Side-chain swaps in a minibinder against a putative LRR repeat protein

The target was a putative leucine-rich repeat (LRR) protein from Escherichia coli, possibly a single domain of it. Its binding site lay near the C-terminal end of the sequence and comprised a short helix, strands and adjoining loops.

Target sequence: MNNNALRNIDIDRLSSVTYFSAAHNQLEFVQLESCEWLQYLNLSHNQLTDIVAGNKNELLLLDLSHNKLTSLHNDLFPNLNTLLINNNLLSEIKIFYSNFCNVQTLNAANNQLKYINLDFLTYLPSIKSLRLDNNKITHIDTNNTSDIGTYSP

Starting binder sequence: SEEEEFAQKYKKKFEKNKDLDQSDVIELLRLLVKAKKIEKAGESDDGLDQEKVERLAKKLGMSVDAFKEMLRRGANNDAFLKALLKFANSLQ

Predicted complex (target, then binder):
Amino acid sequence: MNNNALRNIDIDRLSSVTYFSAAHNQLEFVQLESCEWLQYLNLSHNQLTDIVAGNKNELLLLDLSHNKLTSLHNDLFPNLNTLLINNNLLSEIKIFYSNFCNVQTLNAANNQLKYINLDFLTYLPSIKSLRLDNNKITHIDTNNTSDIGTYSP
Amino acid sequence: SEEEEFAQKYKKKFEKNKDLDQSDVIELLRLLVKAKKIEKAGESDDGLDQEKVERLAKKLGMSVDAFKEMLRRGANNDAFLKALLKFANSLQ
């Protein structure tokens, strides 16, 4: 059984790091709870099915492209500018919290997205570049999700 | 159908346009979402951001009234929304 080379990162040695890259490895899981000062995090080209980054108030760029993510959890990245999640296994994009208000670039190309409610754009007020190509999109609507999404009159 | 003809008409208009960039198309998508909310609330389309409406109408070579009608009909037209999103993806 192959194990990832970077299952556990030395947090004490990385605590002041502003740039971290472990791209092009065989990571299946990453936990980066103490790297509070990260501005640039590149974990692209791994085998990640999940990531526990914790709150990253200084993070500007997050590259999770070319992994095996099936969902994206909305950890607290209040200053995030660039989110690269292309080439994963995502079936939906859940960007629902005001802490994504600074995102200008979202690349979600080459995933498994089927349904798009364009109301998600209200949670991305600064968005300037949006890639959603090469998905399985069958339905797009503009319905208001603030109807608490579950109400069907 | 009439809805497919509407979507095809505007697909051709978007493909011929040289003045739109992706930021403009994202703004157009936002206006479609807003127009749907205005329609559901029973409000007039005066609730749209008039500067954005005027700028995009000009870039599309449309009157403001024709542009607002496009928003109203397009927000409820799946084929139109698909065509517009596909156009957005084709831009850098």
């Amino acid at each position: 059984m192959n194990n990832n080379a970077l299952r556990n990162i030395d947090i004490d040695r990385l605590s002041s790091v502003t740039y971290f890259s472990a791209a092009h490895n065989q990571l299946e899981f990453v936990q980066l709870e103490s790297c509070e000062w990260l501005q640039y995090l590149n974990l692209s080209h791994n085998q990640l099915t999940d990531i526990v980054a914790g709150n990253k108030n200084e993070l500007l760029l997050l590259d999770l492209s070319h992994n095996k993510l099936t969902s994206l959890h909305n950890d607290l990245f209040p200053n995030l500018n660039t989110l690269l999640i292309n080439n994963n296994l995502l079936s939906e994009i859940k960007i629902f919290y005001s802490n994504f208000c600074n995102v200008q670039t979202l690349n979600a190309a080459n995933n498994q997205l089927k349904y798009i409610n364009l109301d998600f754009l209200t949670y991305l007020p600064s968005i300037k570049s949006l890639r959603l190509d090469n998905n399985k999109i069958t339905h797009i609507d503009t319905n208001n999700t603030s109807d608490i999404g579950t109400y069907s009159p | 159908s009439e809805e497919e003809e509407f979507a095809q008409k505007y697909k051709k208009k978007f493909e011929k346009n040289k003045d739109l960039d992706q930021s403009d198309v994202i703004e157009l998508l936002r206006l479609l979402v807003k127009a749907k909310k205005i329609e559901k609330a029973g409000e007039s389309d005066d609730g749209l951001d008039q500067e954005k409406v005027e700028r995009l109408a000009k870039k599309l070579g449309m009157s403001v009234d024709a542009f607002k009608e496009m928003l109203r009909r397009g927000a409820n037209n799946d084929a139109f929304l698909k065509a517009l999103l596909k156009f957005a993806n084709s831009l850098q």

All structures and binding changes described here were computed from models of the interface, and none was measured. The binder had 92 residues, and every residue numbered above that belongs to the target. Binder helix 2 lay against the target helix bearing L118, D119 and L121 and reached the strand at L130, while binder helix 5 covered L132 and I140. Each step applied one or more swaps to the incumbent, the best design up to that point.

1. The first step combined V33I and K37V in helix 2 with L81F in helix 5. V33 had rested against target L118, D119 and T142, K37 had formed a salt bridge with D119, and L81 had covered I140 through T142. Adding these swaps was predicted to make binding far weaker. I33 shifted toward L121 and T122, F81 reached L118, and V37 made no lasting contact. Loss of the salt bridge, and of the backbone hydrogen bond from binder A75 to T142, may have outweighed the new hydrophobic contacts.

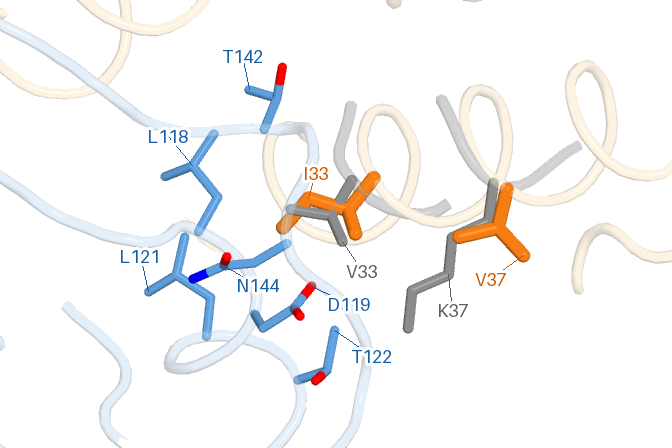
V33I and K37V near target L118, D119 and T142, with old side chains in gray, new ones in orange and target residues in blue. Throughout, dashed lines are the polar contacts of just the one model drawn; the discussion ignores those that don't recur across predictions.

2. L32Y, V33N, K37H and N89M came next. L32 had grazed target T142, V33 and K37 had both met D119, and N89 had hydrogen-bonded to the L132 backbone. In the model, the swaps rendered the binder less potent. N33 and H37 hydrogen-bonded to D119, M89 lay along L130 through L132, and Y32 found no stable partner. Hydrogen bonds were perhaps a poor substitute for the charge pair at D119, although no swap was isolated.

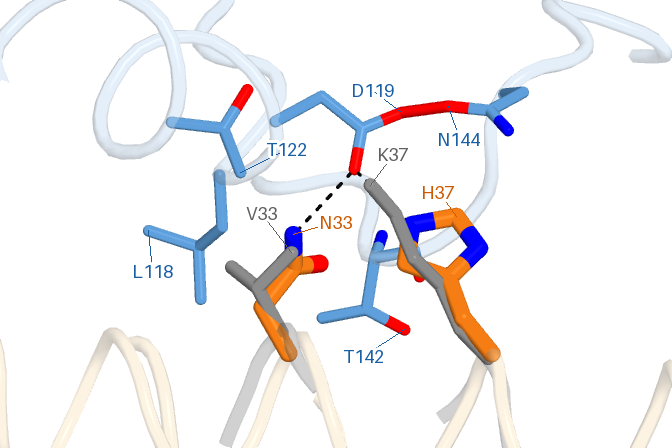
V33N and K37H beside target L118, D119 and N144.

3. I26A, R30K and L81N were tried together. I26 had touched target K128 and S129, R30 had bonded to the backbone of L121 and L124, and L81 had covered I140 through T142. The predicted interaction suffered severely. The binder could not be placed reliably, so there were no new contacts to interpret. Removing hydrophobic bulk from both contacting helices was a plausible cause.

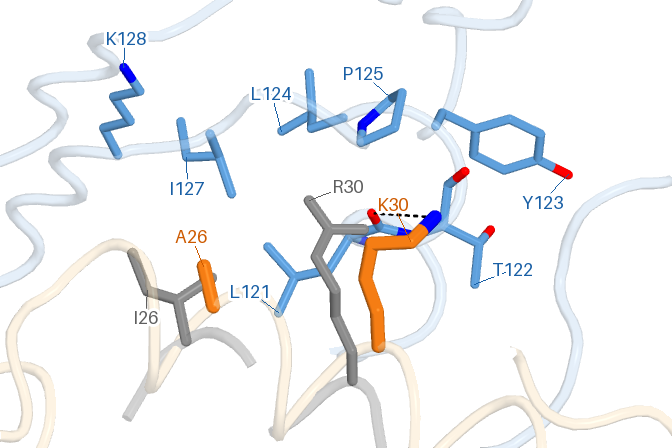
R30K and I26A with target L121, L124, P125 and K128.

4. D78L replaced a helix 5 aspartate that had hydrogen-bonded to the backbone of target I140. The swap was expected to make binding weaker. Leucine rested on H139 and I140, but its side chain could not accept a hydrogen bond, and binder K82 also lost its bond to the T138 backbone. This stretch of target backbone appeared to need polar partners.

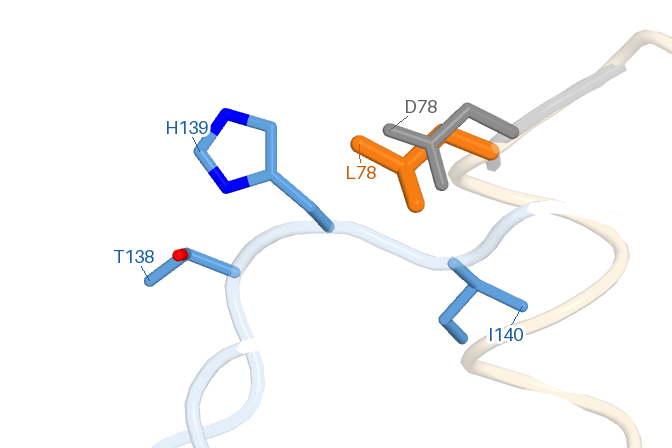
D78L beside target T138, H139 and I140.

5. K36E reversed the charge of a helix 2 residue that had leaned on target T142. It rendered the binder neither more nor less potent in the prediction, and was not kept. E36 still touched T142, and binder D78 gained a hydrogen bond to H139. The sign of the charge at position 36 seemed to matter little.

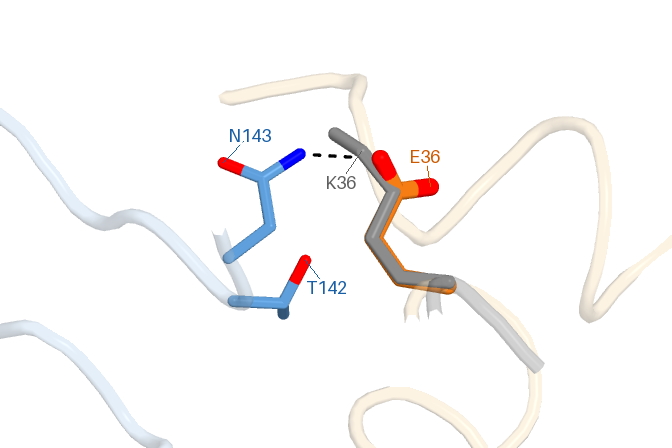
K36E with target T142 and N143.

6. This step joined Q22M, R30K, N89D and Q92M. Q22 had bonded to the target backbone at L130, R30 at L121 and L124, and N89 at L132, while the terminal Q92 had brushed S129. The computed interaction was essentially unaffected, and the incumbent stood. K30 bonded to the backbone of L124 and P125, and M92 met R131, but M22 lost the L130 bond and D89 sat near the like-charged D133. Gains and losses may have cancelled.

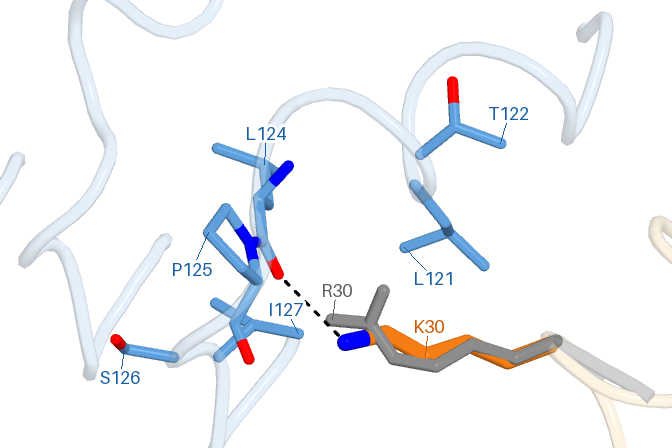
R30K near target L121, L124 and P125.

7. N89H altered the helix 5 asparagine that had touched target L132 and D133 and bonded to the L132 backbone. Adding it was predicted to leave binding about the same, so it was set aside. Histidine preserved that bond and added contact with R131, including a backbone hydrogen bond. The extra contacts did not explain the lack of improvement.

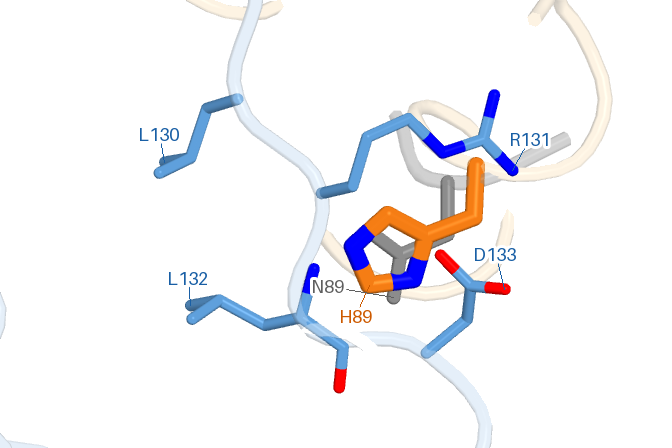
N89H alongside target R131, L132 and D133.

8. I26L, R30M and L32N all fell in helix 2, where I26 had met target K128 and S129, R30 had bonded to the L121 and L124 backbone, and L32 had skimmed T142. Together they lowered the binder's modelled potency. L26 moved onto I127 and L130, M30 touched L121 and I127 without hydrogen bonding, and N32 had no regular partner. Binder A75 and D78 also lost their bonds to T142 and I140, suggesting that the cost lay in forfeited hydrogen bonds.

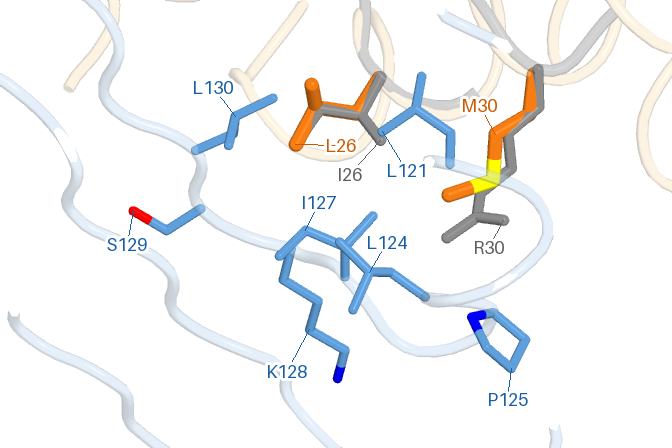
R30M and I26L with target L121, L124, I127 and L130.

9. D78E lengthened the acidic side chain that had bonded to the backbone of target I140. The predicted interaction benefited, and this variant became the incumbent. Glutamate retained the I140 bond while also resting against H139 and hydrogen-bonding to it. The extra methylene probably let it engage the histidine without giving up the polar contact that leucine had sacrificed.

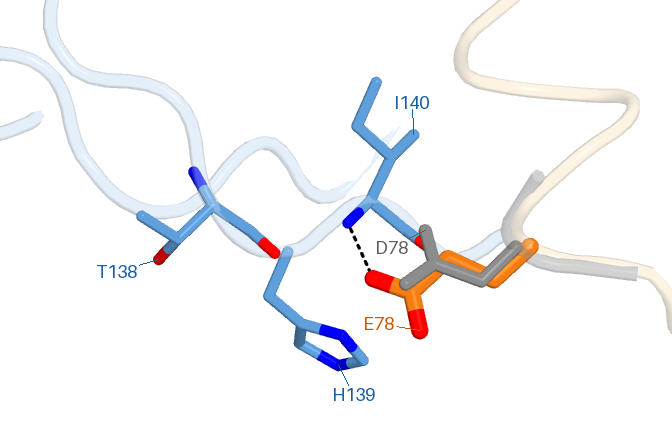
D78E beside target T138, H139 and I140.

10. V33R put a long, positive side chain in place of the valine nestled against target L118, D119 and T142. It was expected to make binding much weaker. R33 formed a salt bridge with D119, but binder K37 lost its own, and L81 lost contact with D141. Arginine apparently displaced an existing partner while crowding a spot suited to a small hydrophobic residue.

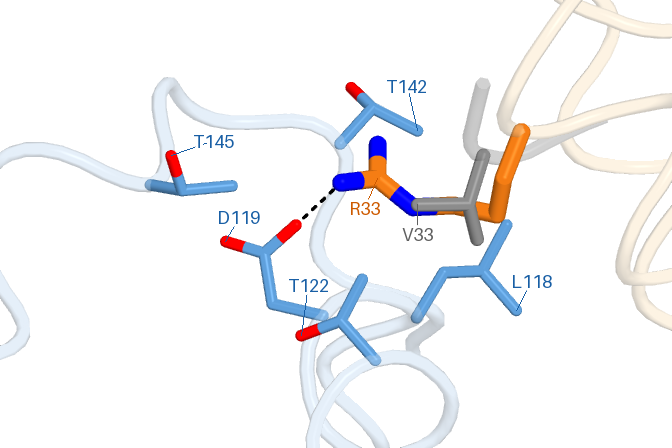
V33R among target L118, D119, T122 and T142.

11. Q22N and K40D in helix 2 were combined with G47L in a loop. Q22 had bonded to the target L130 backbone, K40 had paired with D147 in the starting design, and G47 had made no consistent contact. The swaps left predicted potency much as it was and were dropped. N22 only brushed K128 through L130, D40 grazed N144, and L47 stayed clear, suggesting that the original side chains were dispensable.

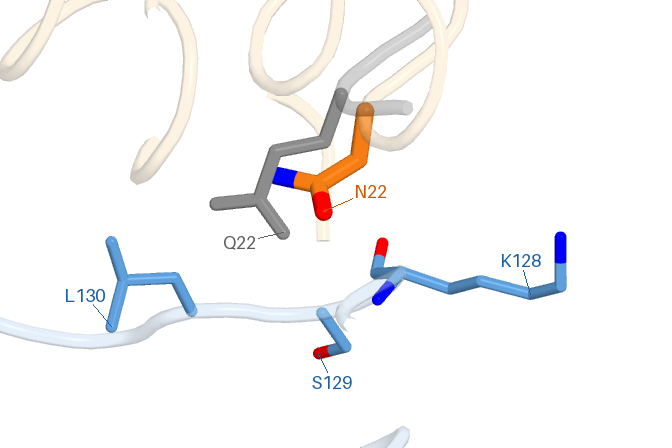
Q22N near target K128, S129 and L130.

12. Q22N was then tested alone, shortening the amide that had reached the target L130 backbone. The modelled interaction was largely unaffected, and the incumbent remained. N22 again made only glancing contact, and binder L85 and N89 lost interactions with L132. The bond from position 22 therefore seemed to contribute little.

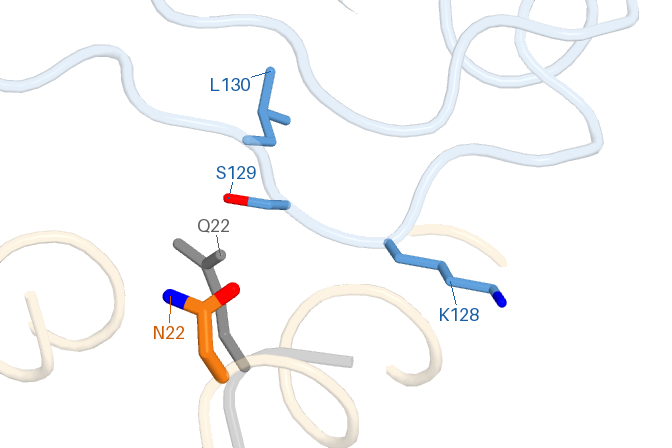
Q22N facing target K128, S129 and L130.

13. Q8E, Q22N, L29M and R30K were introduced together. Q8 in helix 1 had lacked a target partner, Q22 had bonded to L130, L29 had touched L121, and R30 had bonded to the L121 and L124 backbone. Adding them was predicted to make binding tighter, and all four entered the incumbent. M29 spanned L118 and L121, K30 lay on L121 and bonded to the L124 and P125 backbone, N22 held the L130 bond, and E8 remained free. Since Q22N and R30K had appeared in neutral steps, methionine's wider hydrophobic coverage was a likely contributor, though it was never tested alone.

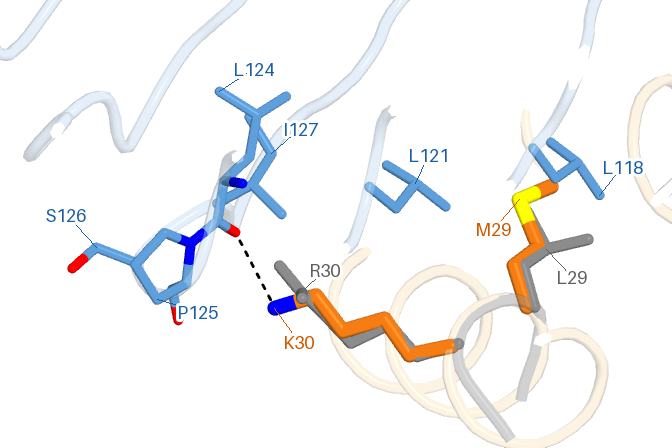
R30K and L29M against target L118, L121, L124 and P125.

14. K36L removed a lysine that by then both touched target T142 and hydrogen-bonded to N143. It rendered the binder less potent in the model. Leucine kept the T142 contact but lost the N143 bond. Given that glutamate had been tolerated in the starting design, the position probably favored a long side chain with a polar tip.

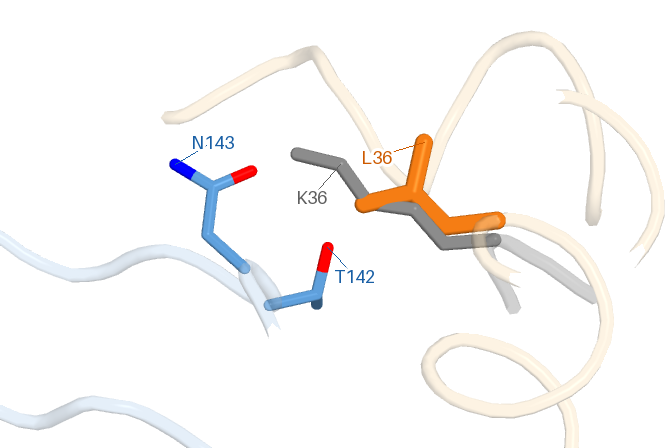
K36L with target T142 and N143.

15. E3D shortened a helix 1 residue that had made no sustained contact with the target. The computed interaction was practically unaffected, and the swap was not retained. Aspartate likewise found no partner, so a change that preserved charge outside the interface presumably had little to act on.

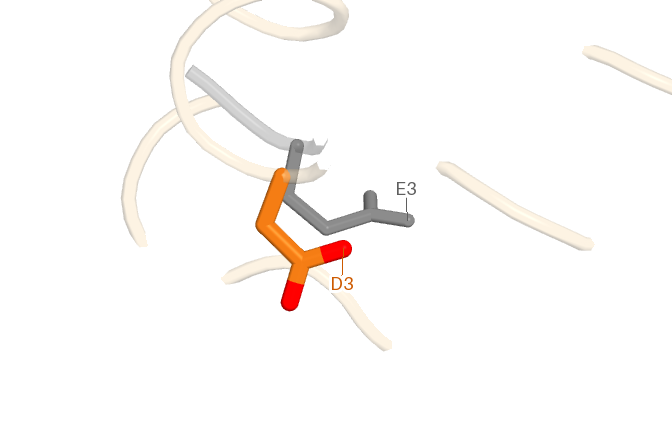
E3D, with no target residue near enough to be drawn.

16. Q50K added a positive charge in helix 3, where glutamine had not engaged the target. Binding was expected to be little different, and the incumbent was unchanged. The lysine also stayed out of contact, probably too remote for its charge to matter.

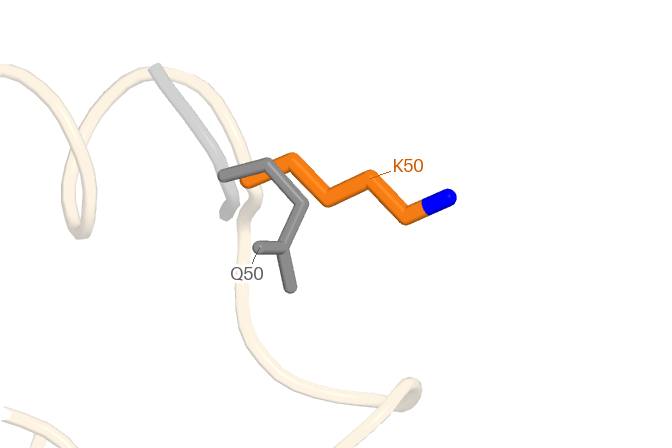
Q50K, with no target residue within drawing range.

17. L60V in helix 3 accompanied L84I and A88L in helix 5. None of the old residues had touched the target consistently. The swaps rendered the binder more potent in the prediction, and all three were carried forward. L88 now reached target L130, whereas V60 and I84 remained outside the interface. The new leucine-to-leucine contact was the simplest explanation, although the other swaps could have acted through the binder's own packing.

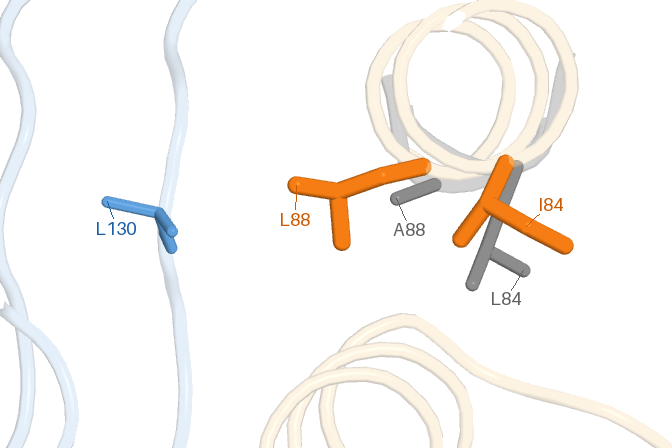
A88L and L84I with target L130.

18. L32R replaced the helix 2 leucine that had only skimmed target T142. The predicted interaction suffered greatly. R32 and binder K36 both formed salt bridges with D119, while K37 lost its bridge, K36 left T142, and V33 slipped from L118 to T122. As with V33R, a rival partner for D119 appeared to disrupt the surrounding contacts.

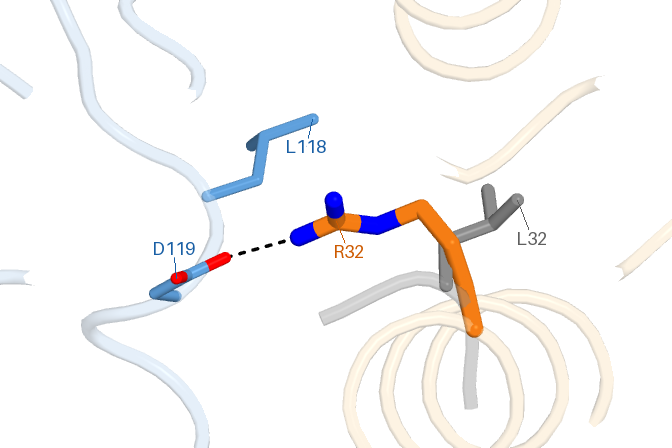
L32R near target L118 and D119.

The best design was the incumbent from step 17, carrying Q8E, Q22N, L29M, R30K, L60V, D78E, L84I and A88L. It was predicted to bind far better than the starting design, and its interface was modelled with confidence.

Final binder sequence: SEEEEFAEKYKKKFEKNKDLDNSDVIELMKLLVKAKKIEKAGESDDGLDQEKVERLAKKVGMSVDAFKEMLRRGANNEAFLKAILKFLNSLQ

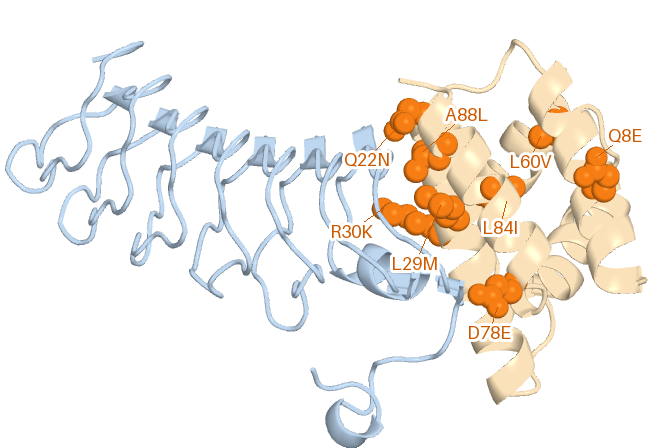
The final complex, with the target in pale blue, the binder in pale orange and side chains that differ from the start as orange spheres.

Overall, the predictions favored hydrophobic contacts from binder helices 2 and 5, bordered by hydrogen bonds to the target backbone. M29 and a compact V33 covered the target helix, I26 and L88 met L130, and L81 and L85 lay on I140. The clearest single preference was for glutamate at position 78, which engaged both H139 and the I140 backbone. The favored designs also had a hydrogen-bond donor at 30, a polar-tipped side chain at 36, and lysine at 37 paired with D119. Positions 22 and 89 were more permissive, and the swaps at 3 and 50 made little difference.

The predictions argued against arginine at 32 or 33, where it competed for D119, and against leucine in place of the hydrogen-bonding residues at 36 and 78. Combined swaps suggested, less directly, that a binder should also avoid losing the charge at 37, the donor at 30, or the hydrophobic bulk at 26 and 81.